Nanobody design against an IS630 family transposase

Target, an IS630 family transposase sequence from an Acidobacteriota bacterium: MKRGKAKKYNRQEFERAKDELKLLEQKARRGEINQIYFDRAGFSLLATVVYAWQEIGKRLEIAASRSQGQSVLGFMWQGCERFSSFVFQGSITSHIVIYCINEIIKILDKPTVLVKDNAALHQSEEFAENFEEWEQKGLSIYYLPKYSSELNKIELLWKKIKHEWLALEAYQSYQKLTEELDKVLSKIGSLYKIIFT

Starting nanobody, numbered sequentially along the chain: QVQLVESGGGLVRPGGSLRLSCAASGSSLPINVMGWYRQAPGKQRELVARIRNNGSTKYADSVKGRFTISRDNAKNAVYLQMNSLKPEDTAVYYCNARLLPYLGNEYWGQGTQVTVSS

A model of the two together, with the target as the first chain:
């Protein structure tokens, strides 16, 4: 992995984050905490609009006229032993991310670290207003340093979905892609497994 | 066990400046929040400023615009730049840290005295 030399500070943060995530991973493997990797992935080919909701709860309808396709918010427990996803039409706002985190909190059984990137969307005042409440409910956020997306292990899951688990026939049409995506997402951890080394 | 070591306190005239530093050592877990509290004689300890690992800050109203908190995640250090100091800023300043995941435990430094007087 090659990084620019302009900011020695960024390289040091990367190595520290790598070590810290490994320590958290050890606690998660012992069952002391949940460690959940969070990320968004987009799936769009055509202007066809599709919605699906994979967790118990209300389907969020962003707008039927949006043509940008589906966005998936993924919550992947360490080792991918558990996976939860939320599928939305169009782009993701901070309000949507907040809603999804609140739904995940309802199913947590122990202290939880949510690993996520530090995108500008997630730095809004609206988003930050929730930190204290979430911490009281057992969820704390670990923000990855800039330029550290490879530390977010859910990226491996996105690659598997896009390049291996979606059948070639899924790309025949947008509706077929949507159907096959919903099937794959619903079976992660059972039919579709990933081994991290 | 986390150890917090403060420095930078002292005596300064009104309108002056001080910079407090605090370094954490001994932690095997990421530090979620670092901050500064202060306690004047006869008063309750109060939040001055805190900063999260992503840079998000919160300030007490009484210091907003005069104090600036900053953080160096690689060094596990937090800094408080105190400008335009007033006699009412006189207190013992304590460094505070909370780890990830937060389990209700906080760690405190021994405190550093800040005195603002003519």

All structures and effects on binding were computed predictions, not measurements.

Variant 1. The starting nanobody, the first reference, received two CDR1 replacements: L to F at position 29 and N to L at position 32. L29 had rested against target K27, and N32 had hydrogen-bonded to target E135. Predicted binding was much stronger. F29 kept the K27 contact, L32 lay against target E135 and S140, and binder Y102 also reached E135. Added nonpolar surface probably helped, though neither replacement was tested alone. This became the reference.

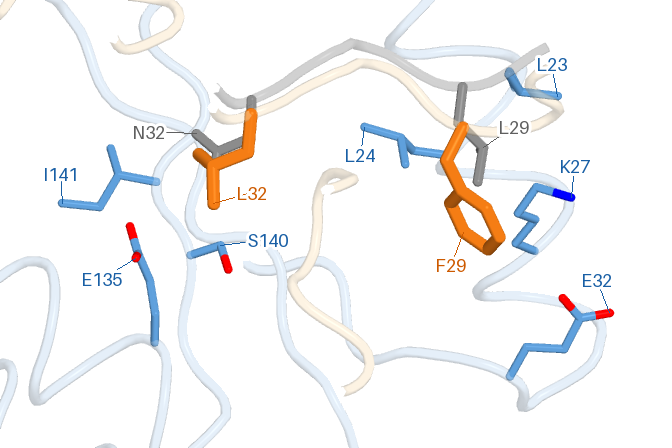
L to F at position 29 and N to L at position 32 near target K27, E135 and S140, with old side chains gray, new ones orange and target residues blue. Here and below, any dashes link polar atoms that lie close in one sampled model; the discussion ignores those that don't recur across predictions.

Variant 2. The replacements were R to W at position 50 in CDR2, which had formed a salt bridge with target E132, and P to Q at position 101 in CDR3, which had touched target I33, P111 and V113. The variant was predicted to bind far worse. No reliable pose emerged, although a polar glutamine plausibly suited that nonpolar patch poorly.

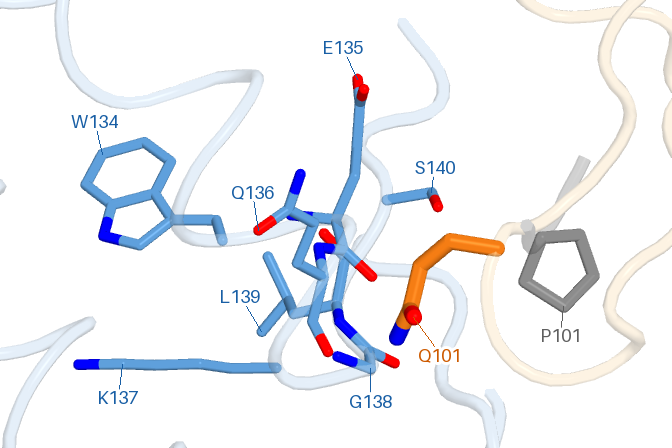
P to Q at position 101, overlaid on the reference pose, near target E135, L139 and S140.

Variant 3. P to K at position 30 was paired with P to M at position 101. Binder P30 had contacted target E20 and L24, while P101 lay on the nonpolar patch. The pair was expected to hurt binding badly. The model could not place the nanobody with confidence; losing both prolines may have loosened the loops.

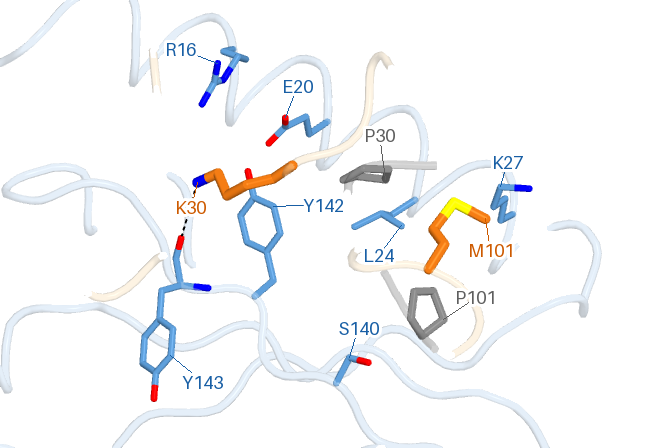
P to K at position 30 and P to M at position 101, with target E20, L24 and Y142.

Variant 4. CDR3 received Y to F at position 102 and L to I at position 103. Y102 had touched target E135 and made a backbone hydrogen bond with S140, and L103 had met target P111. By the model, this variant was much less likely to bind. F102 only grazed target K27 and P111, I103 moved to E135, and binder L32 lost its contacts. These conservative replacements apparently rearranged the loop.

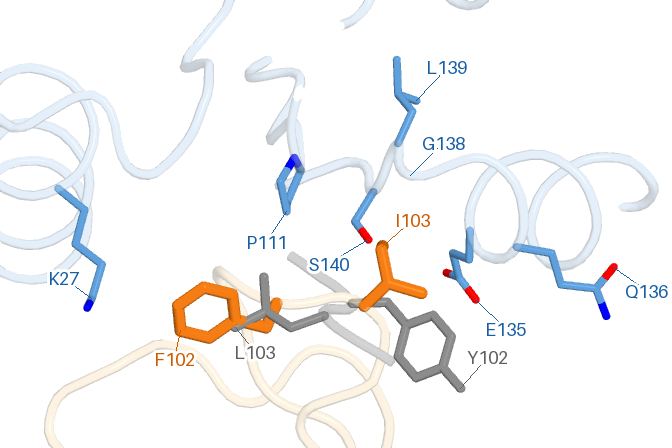
Y to F at position 102 and L to I at position 103, with target K27, P111, E135 and S140.

Variant 5. Next came V to S at position 33 and R to Y at position 52. Binder V33 had no stable contact, whereas R52 had touched target F131 and formed salt bridges with E132 and E135. The pair was expected to enhance affinity. Y52 stayed on F131 without those bridges, and S33 made no lasting contact. Binder R50 lost its bridge too, but N53 reached target Y143 and N54 gained a backbone hydrogen bond with target N118. An aromatic neighbor for F131 may have seated CDR2 better, though S33 could have contributed. This became the reference.

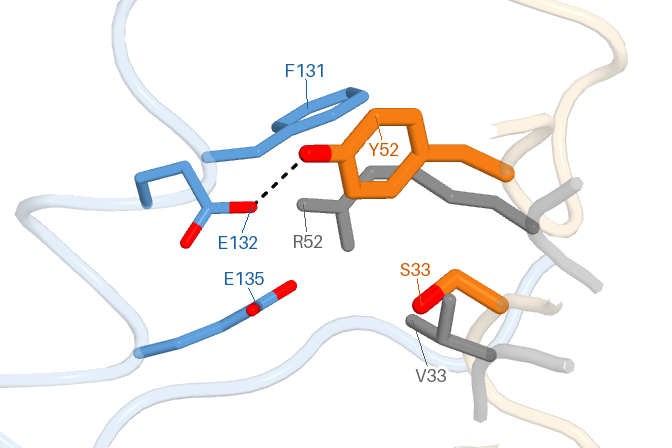
V to S at position 33 and R to Y at position 52, with target F131, E132 and E135.

Variant 6. This combined N to D at position 53 with P to V at position 101. N53 had hydrogen-bonded to the backbone of target I141 and touched Y143; P101 now rested on target K27 and I33. Predicted binding was far weaker. The pose was too uncertain to interpret, but aspartate lacks asparagine's hydrogen-bond donor, and valine lacks proline's backbone constraint.

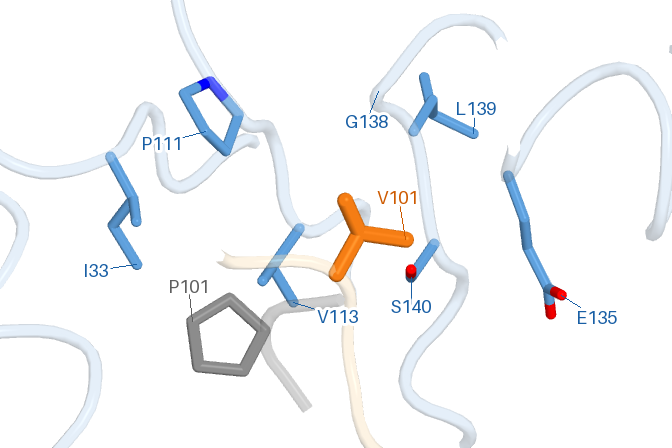
P to V at position 101, with target I33, P111 and V113.

Variant 7. S to T at position 56 accompanied R to D at position 98. S56 had brushed target Q123, A128 and F131, while R98 in CDR3 had formed salt bridges with target E132 and E135. A large reduction in affinity was expected. T56 settled against A128 and F131, but D98 put a negative charge near E135. Exchanging attraction for repulsion was the likelier cause.

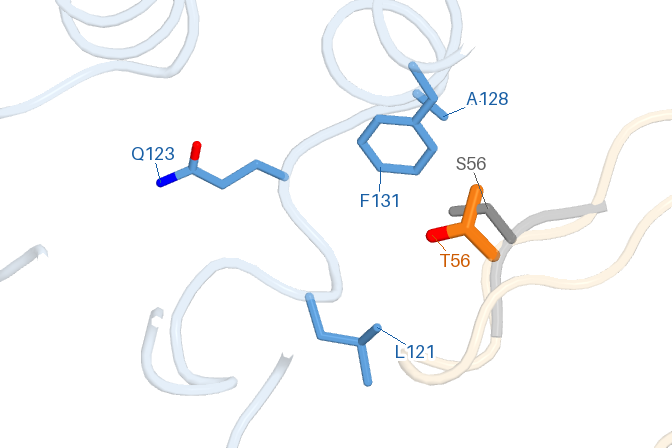
S to T at position 56, with target Q123, A128 and F131.

Variant 8. The replacements were L to I at position 32 and L to A at position 100. L32 had lain against target E135 and S140, and L100 against target V113, S140, I141 and Y142. The model predicted much worse binding. I32 made only glancing contact, A100 retained just V113, and binder N53 lost its bond to I141. Alanine was probably too small to cover this surface of the target's strands.

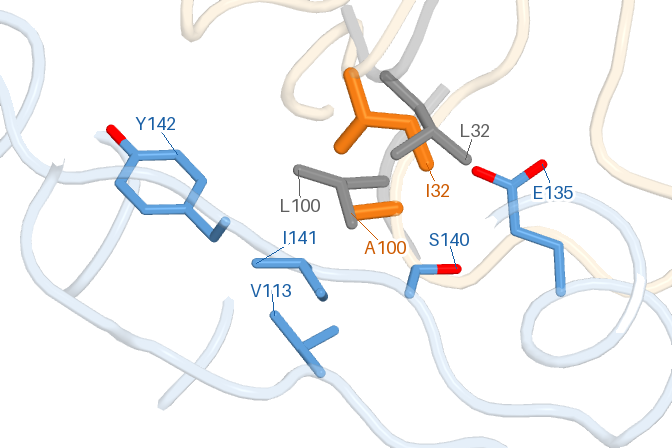
L to I at position 32 and L to A at position 100, with target V113, E135, S140 and Y142.

Variant 9. The same leucines, which shared target S140, underwent L to Y at position 32 and L to F at position 100. Binding became much less likely, by the model. No dependable pose was found; two aromatic rings may have crowded this surface.

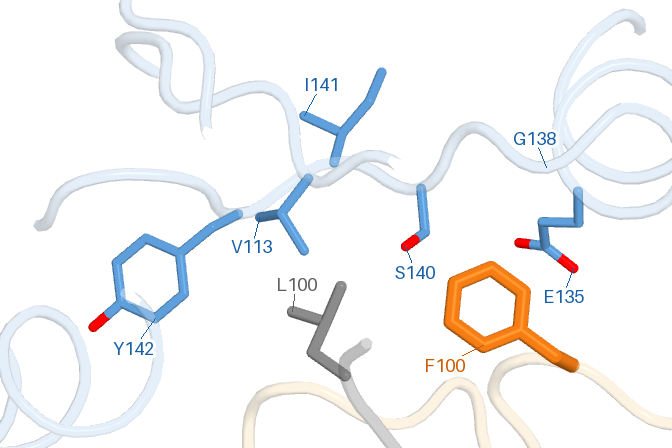
L to F at position 100, overlaid on the reference pose, with target V113, S140, I141 and Y142.

Variant 10. Y to R at position 52, which faced target F131, was combined with L to F at position 100, on the target's strands. These were expected to hurt binding greatly. R52 recovered its salt bridges and F100 kept leucine's partners, yet binder N53 lost target I141 and Y143, and N54 lost its bond with N118. The restored bridges apparently could not compensate for a disturbed CDR2.

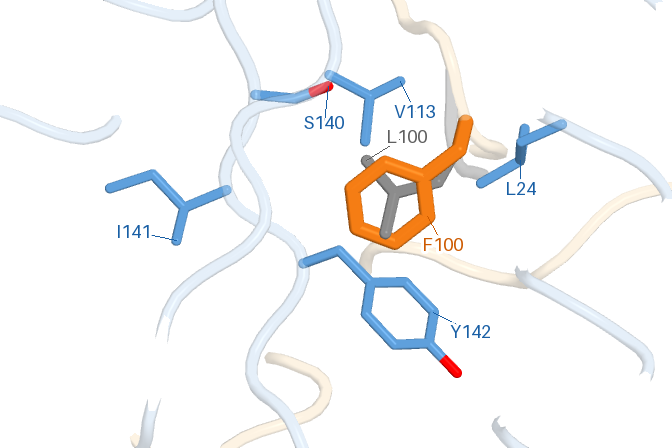
L to F at position 100, with target V113, S140, I141 and Y142.

Variant 11. This carried S to F at position 28 and L to E at position 100. S28 had skimmed target E20 and L23, and L100 had covered the strands from V113 to Y142. Predicted binding weakened sharply. F28 hardly reached L23, while E100 touched only target L24 and V113. A carboxylate was probably costly among these nonpolar side chains.

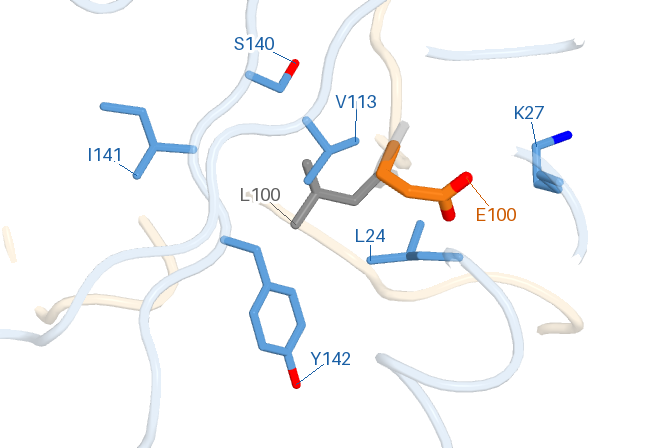
L to E at position 100, with target L24, V113 and Y142.

Variant 12. S to I at position 28, at the interface's edge, joined L to Y at position 32, beside target E135 and S140. The nanobody was predicted to bind far worse. I28 merely grazed target L23. Y32 added contact with target I141, but binder N54 lost its hydrogen bonds with target N118 and H122, suggesting that the ring displaced CDR2.

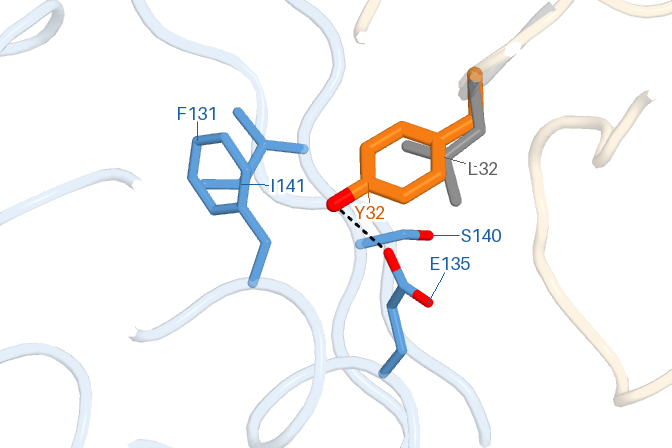
L to Y at position 32, with target E135, S140 and I141.

Variant 13. N to S at position 53, which had engaged target I141 and Y143, came with L to F at position 100, on the adjoining strand surface. Affinity was expected to fall steeply. S53 scarcely reached its partners, and binder N54 lost both hydrogen bonds, although F100 kept leucine's contacts. Serine may have been too short, or phenylalanine too bulky.

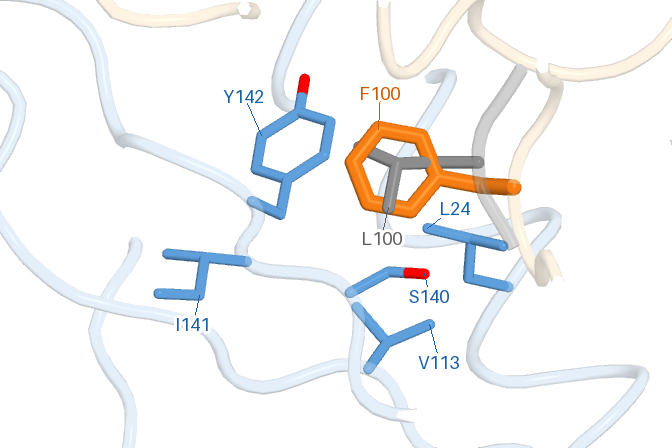
L to F at position 100, with target V113, S140, I141 and Y142.

Variant 14. CDR2 received R to D at position 50 and K to S at position 58. R50 by now had no stable contact, and K58 only brushed target E132. Predicted binding was much weaker. Neither new residue held a contact, and binder L100 and Y102 lost target V113 and E135, respectively. Direct contacts explained little, but making the binder more negative near the target's glutamates may have mattered.

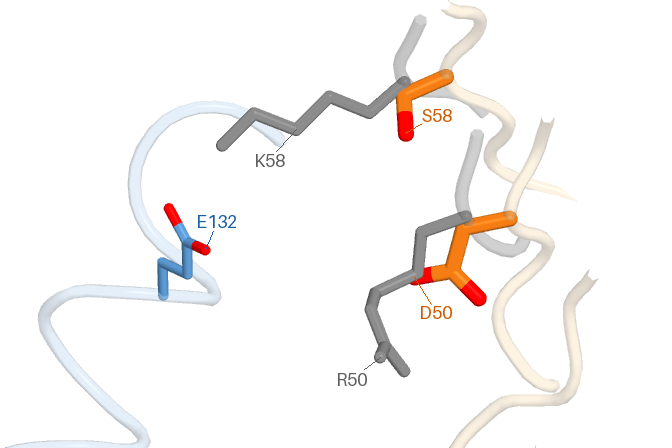
R to D at position 50 and K to S at position 58, with target E132.

Variant 15. F to L at position 29 was paired with P to L at position 101. F29 had spanned target L23, L24 and K27, and P101 had touched target K27 and I33. The pair was expected to hurt binding. L29 retained only K27. L101 spread over target I33, P111, T112 and V113 and made a backbone hydrogen bond with S140, while binder Y102 lost its own. Reduced helix coverage and a shifted CDR3 may have outweighed the new contacts.

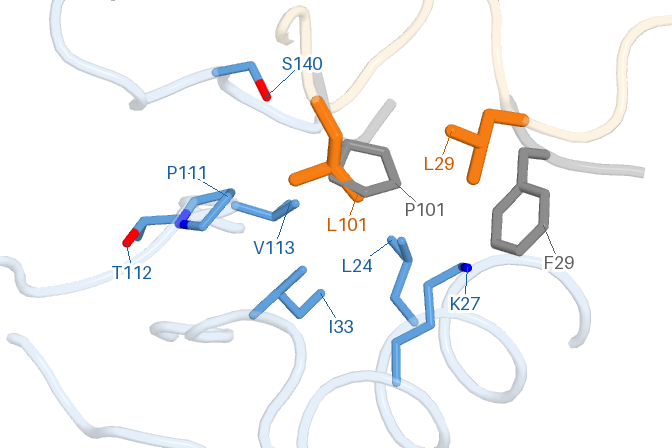
F to L at position 29 and P to L at position 101, with target K27, I33, V113 and S140.

Variant 16. This combined L to I at position 32, beside target E135 and S140, with N to S at position 54. N54 had hydrogen-bonded with target N118 and H122 and touched F131 and Y143. The variant was predicted to bind worse. I32 lost E135, and S54 kept the aromatic neighbors without the hydrogen bonds. Either loss could have been responsible.

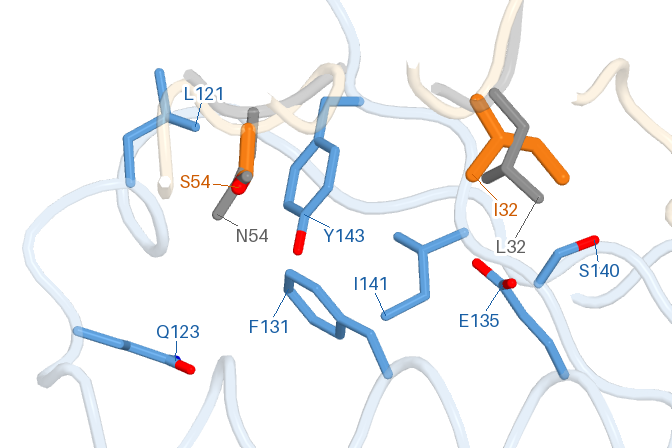
L to I at position 32 and N to S at position 54, with target F131, E135, S140 and Y143.

Variant 17. The replacements were S to M at position 28, only lightly touching target E20 and L23, and F to Y at position 29, on the same target helix. Predicted binding was essentially unchanged. M28 just skimmed L23, and Y29 kept L23 and K27 but lost L24. Either aromatic ring seemed acceptable, and the reference was retained.

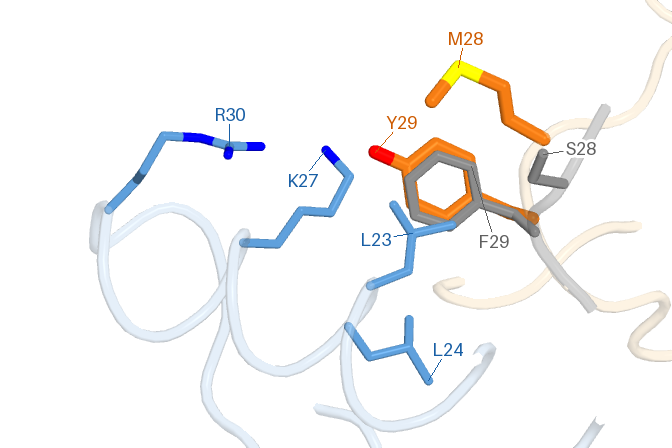
S to M at position 28 and F to Y at position 29, with target L23, L24 and K27.

Variant 18. L to Y at position 32, against target E135 and S140, accompanied E to Y at position 106, which had no stable contact. The model judged binding far less likely. Y106 remained unengaged. Y32 hydrogen-bonded to E135, but binder N54 lost target H122 and F131, and L100 lost I141. As in variant 12, the ring seemed to disturb neighboring contacts.

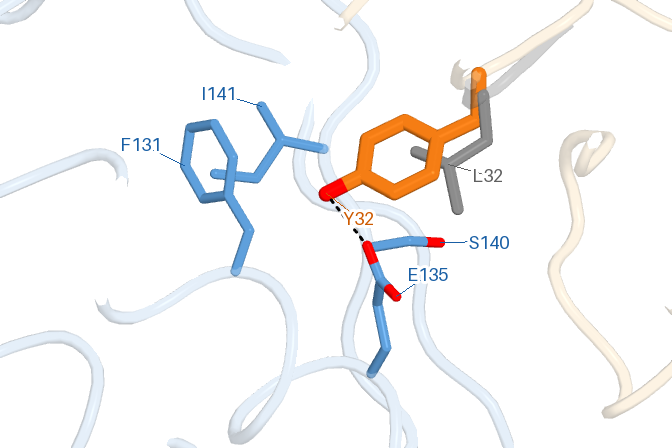
L to Y at position 32, with target F131, E135, S140 and I141.

Variant 5 was the best design overall, carrying F29, L32, S33 and Y52. Its modelled interface was confident, and it was predicted to bind far better than the start.

Final nanobody: QVQLVESGGGLVRPGGSLRLSCAASGSSFPILSMGWYRQAPGKQRELVARIYNNGSTKYADSVKGRFTISRDNAKNAVYLQMNSLKPEDTAVYYCNARLLPYLGNEYWGQGTQVTVSS

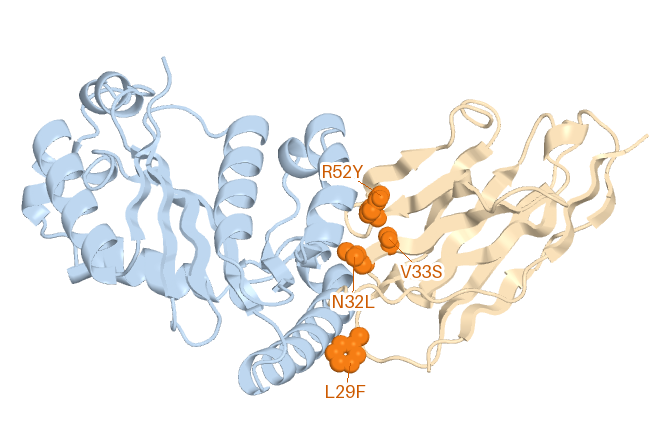
The final complex, with the target pale blue, the binder pale orange and side chains differing from the start as orange spheres.

The predictions favored an aromatic residue at binder position 29 on the target's L23–K27 helix, and leucines at 32 and 100 around target S140. In CDR2 they favored Y52 against target F131, with N53 and N54 hydrogen-bonding to target I141, N118 and H122. They also favored keeping R98 opposite target E132 and E135, and P101, Y102 and L103 in CDR3. Because replacements came in pairs, these individual preferences remained inferences. The predictions argued against negative charge near the target's glutamates, isoleucine or tyrosine at 32, small, charged or aromatic side chains at 100, and replacing P101.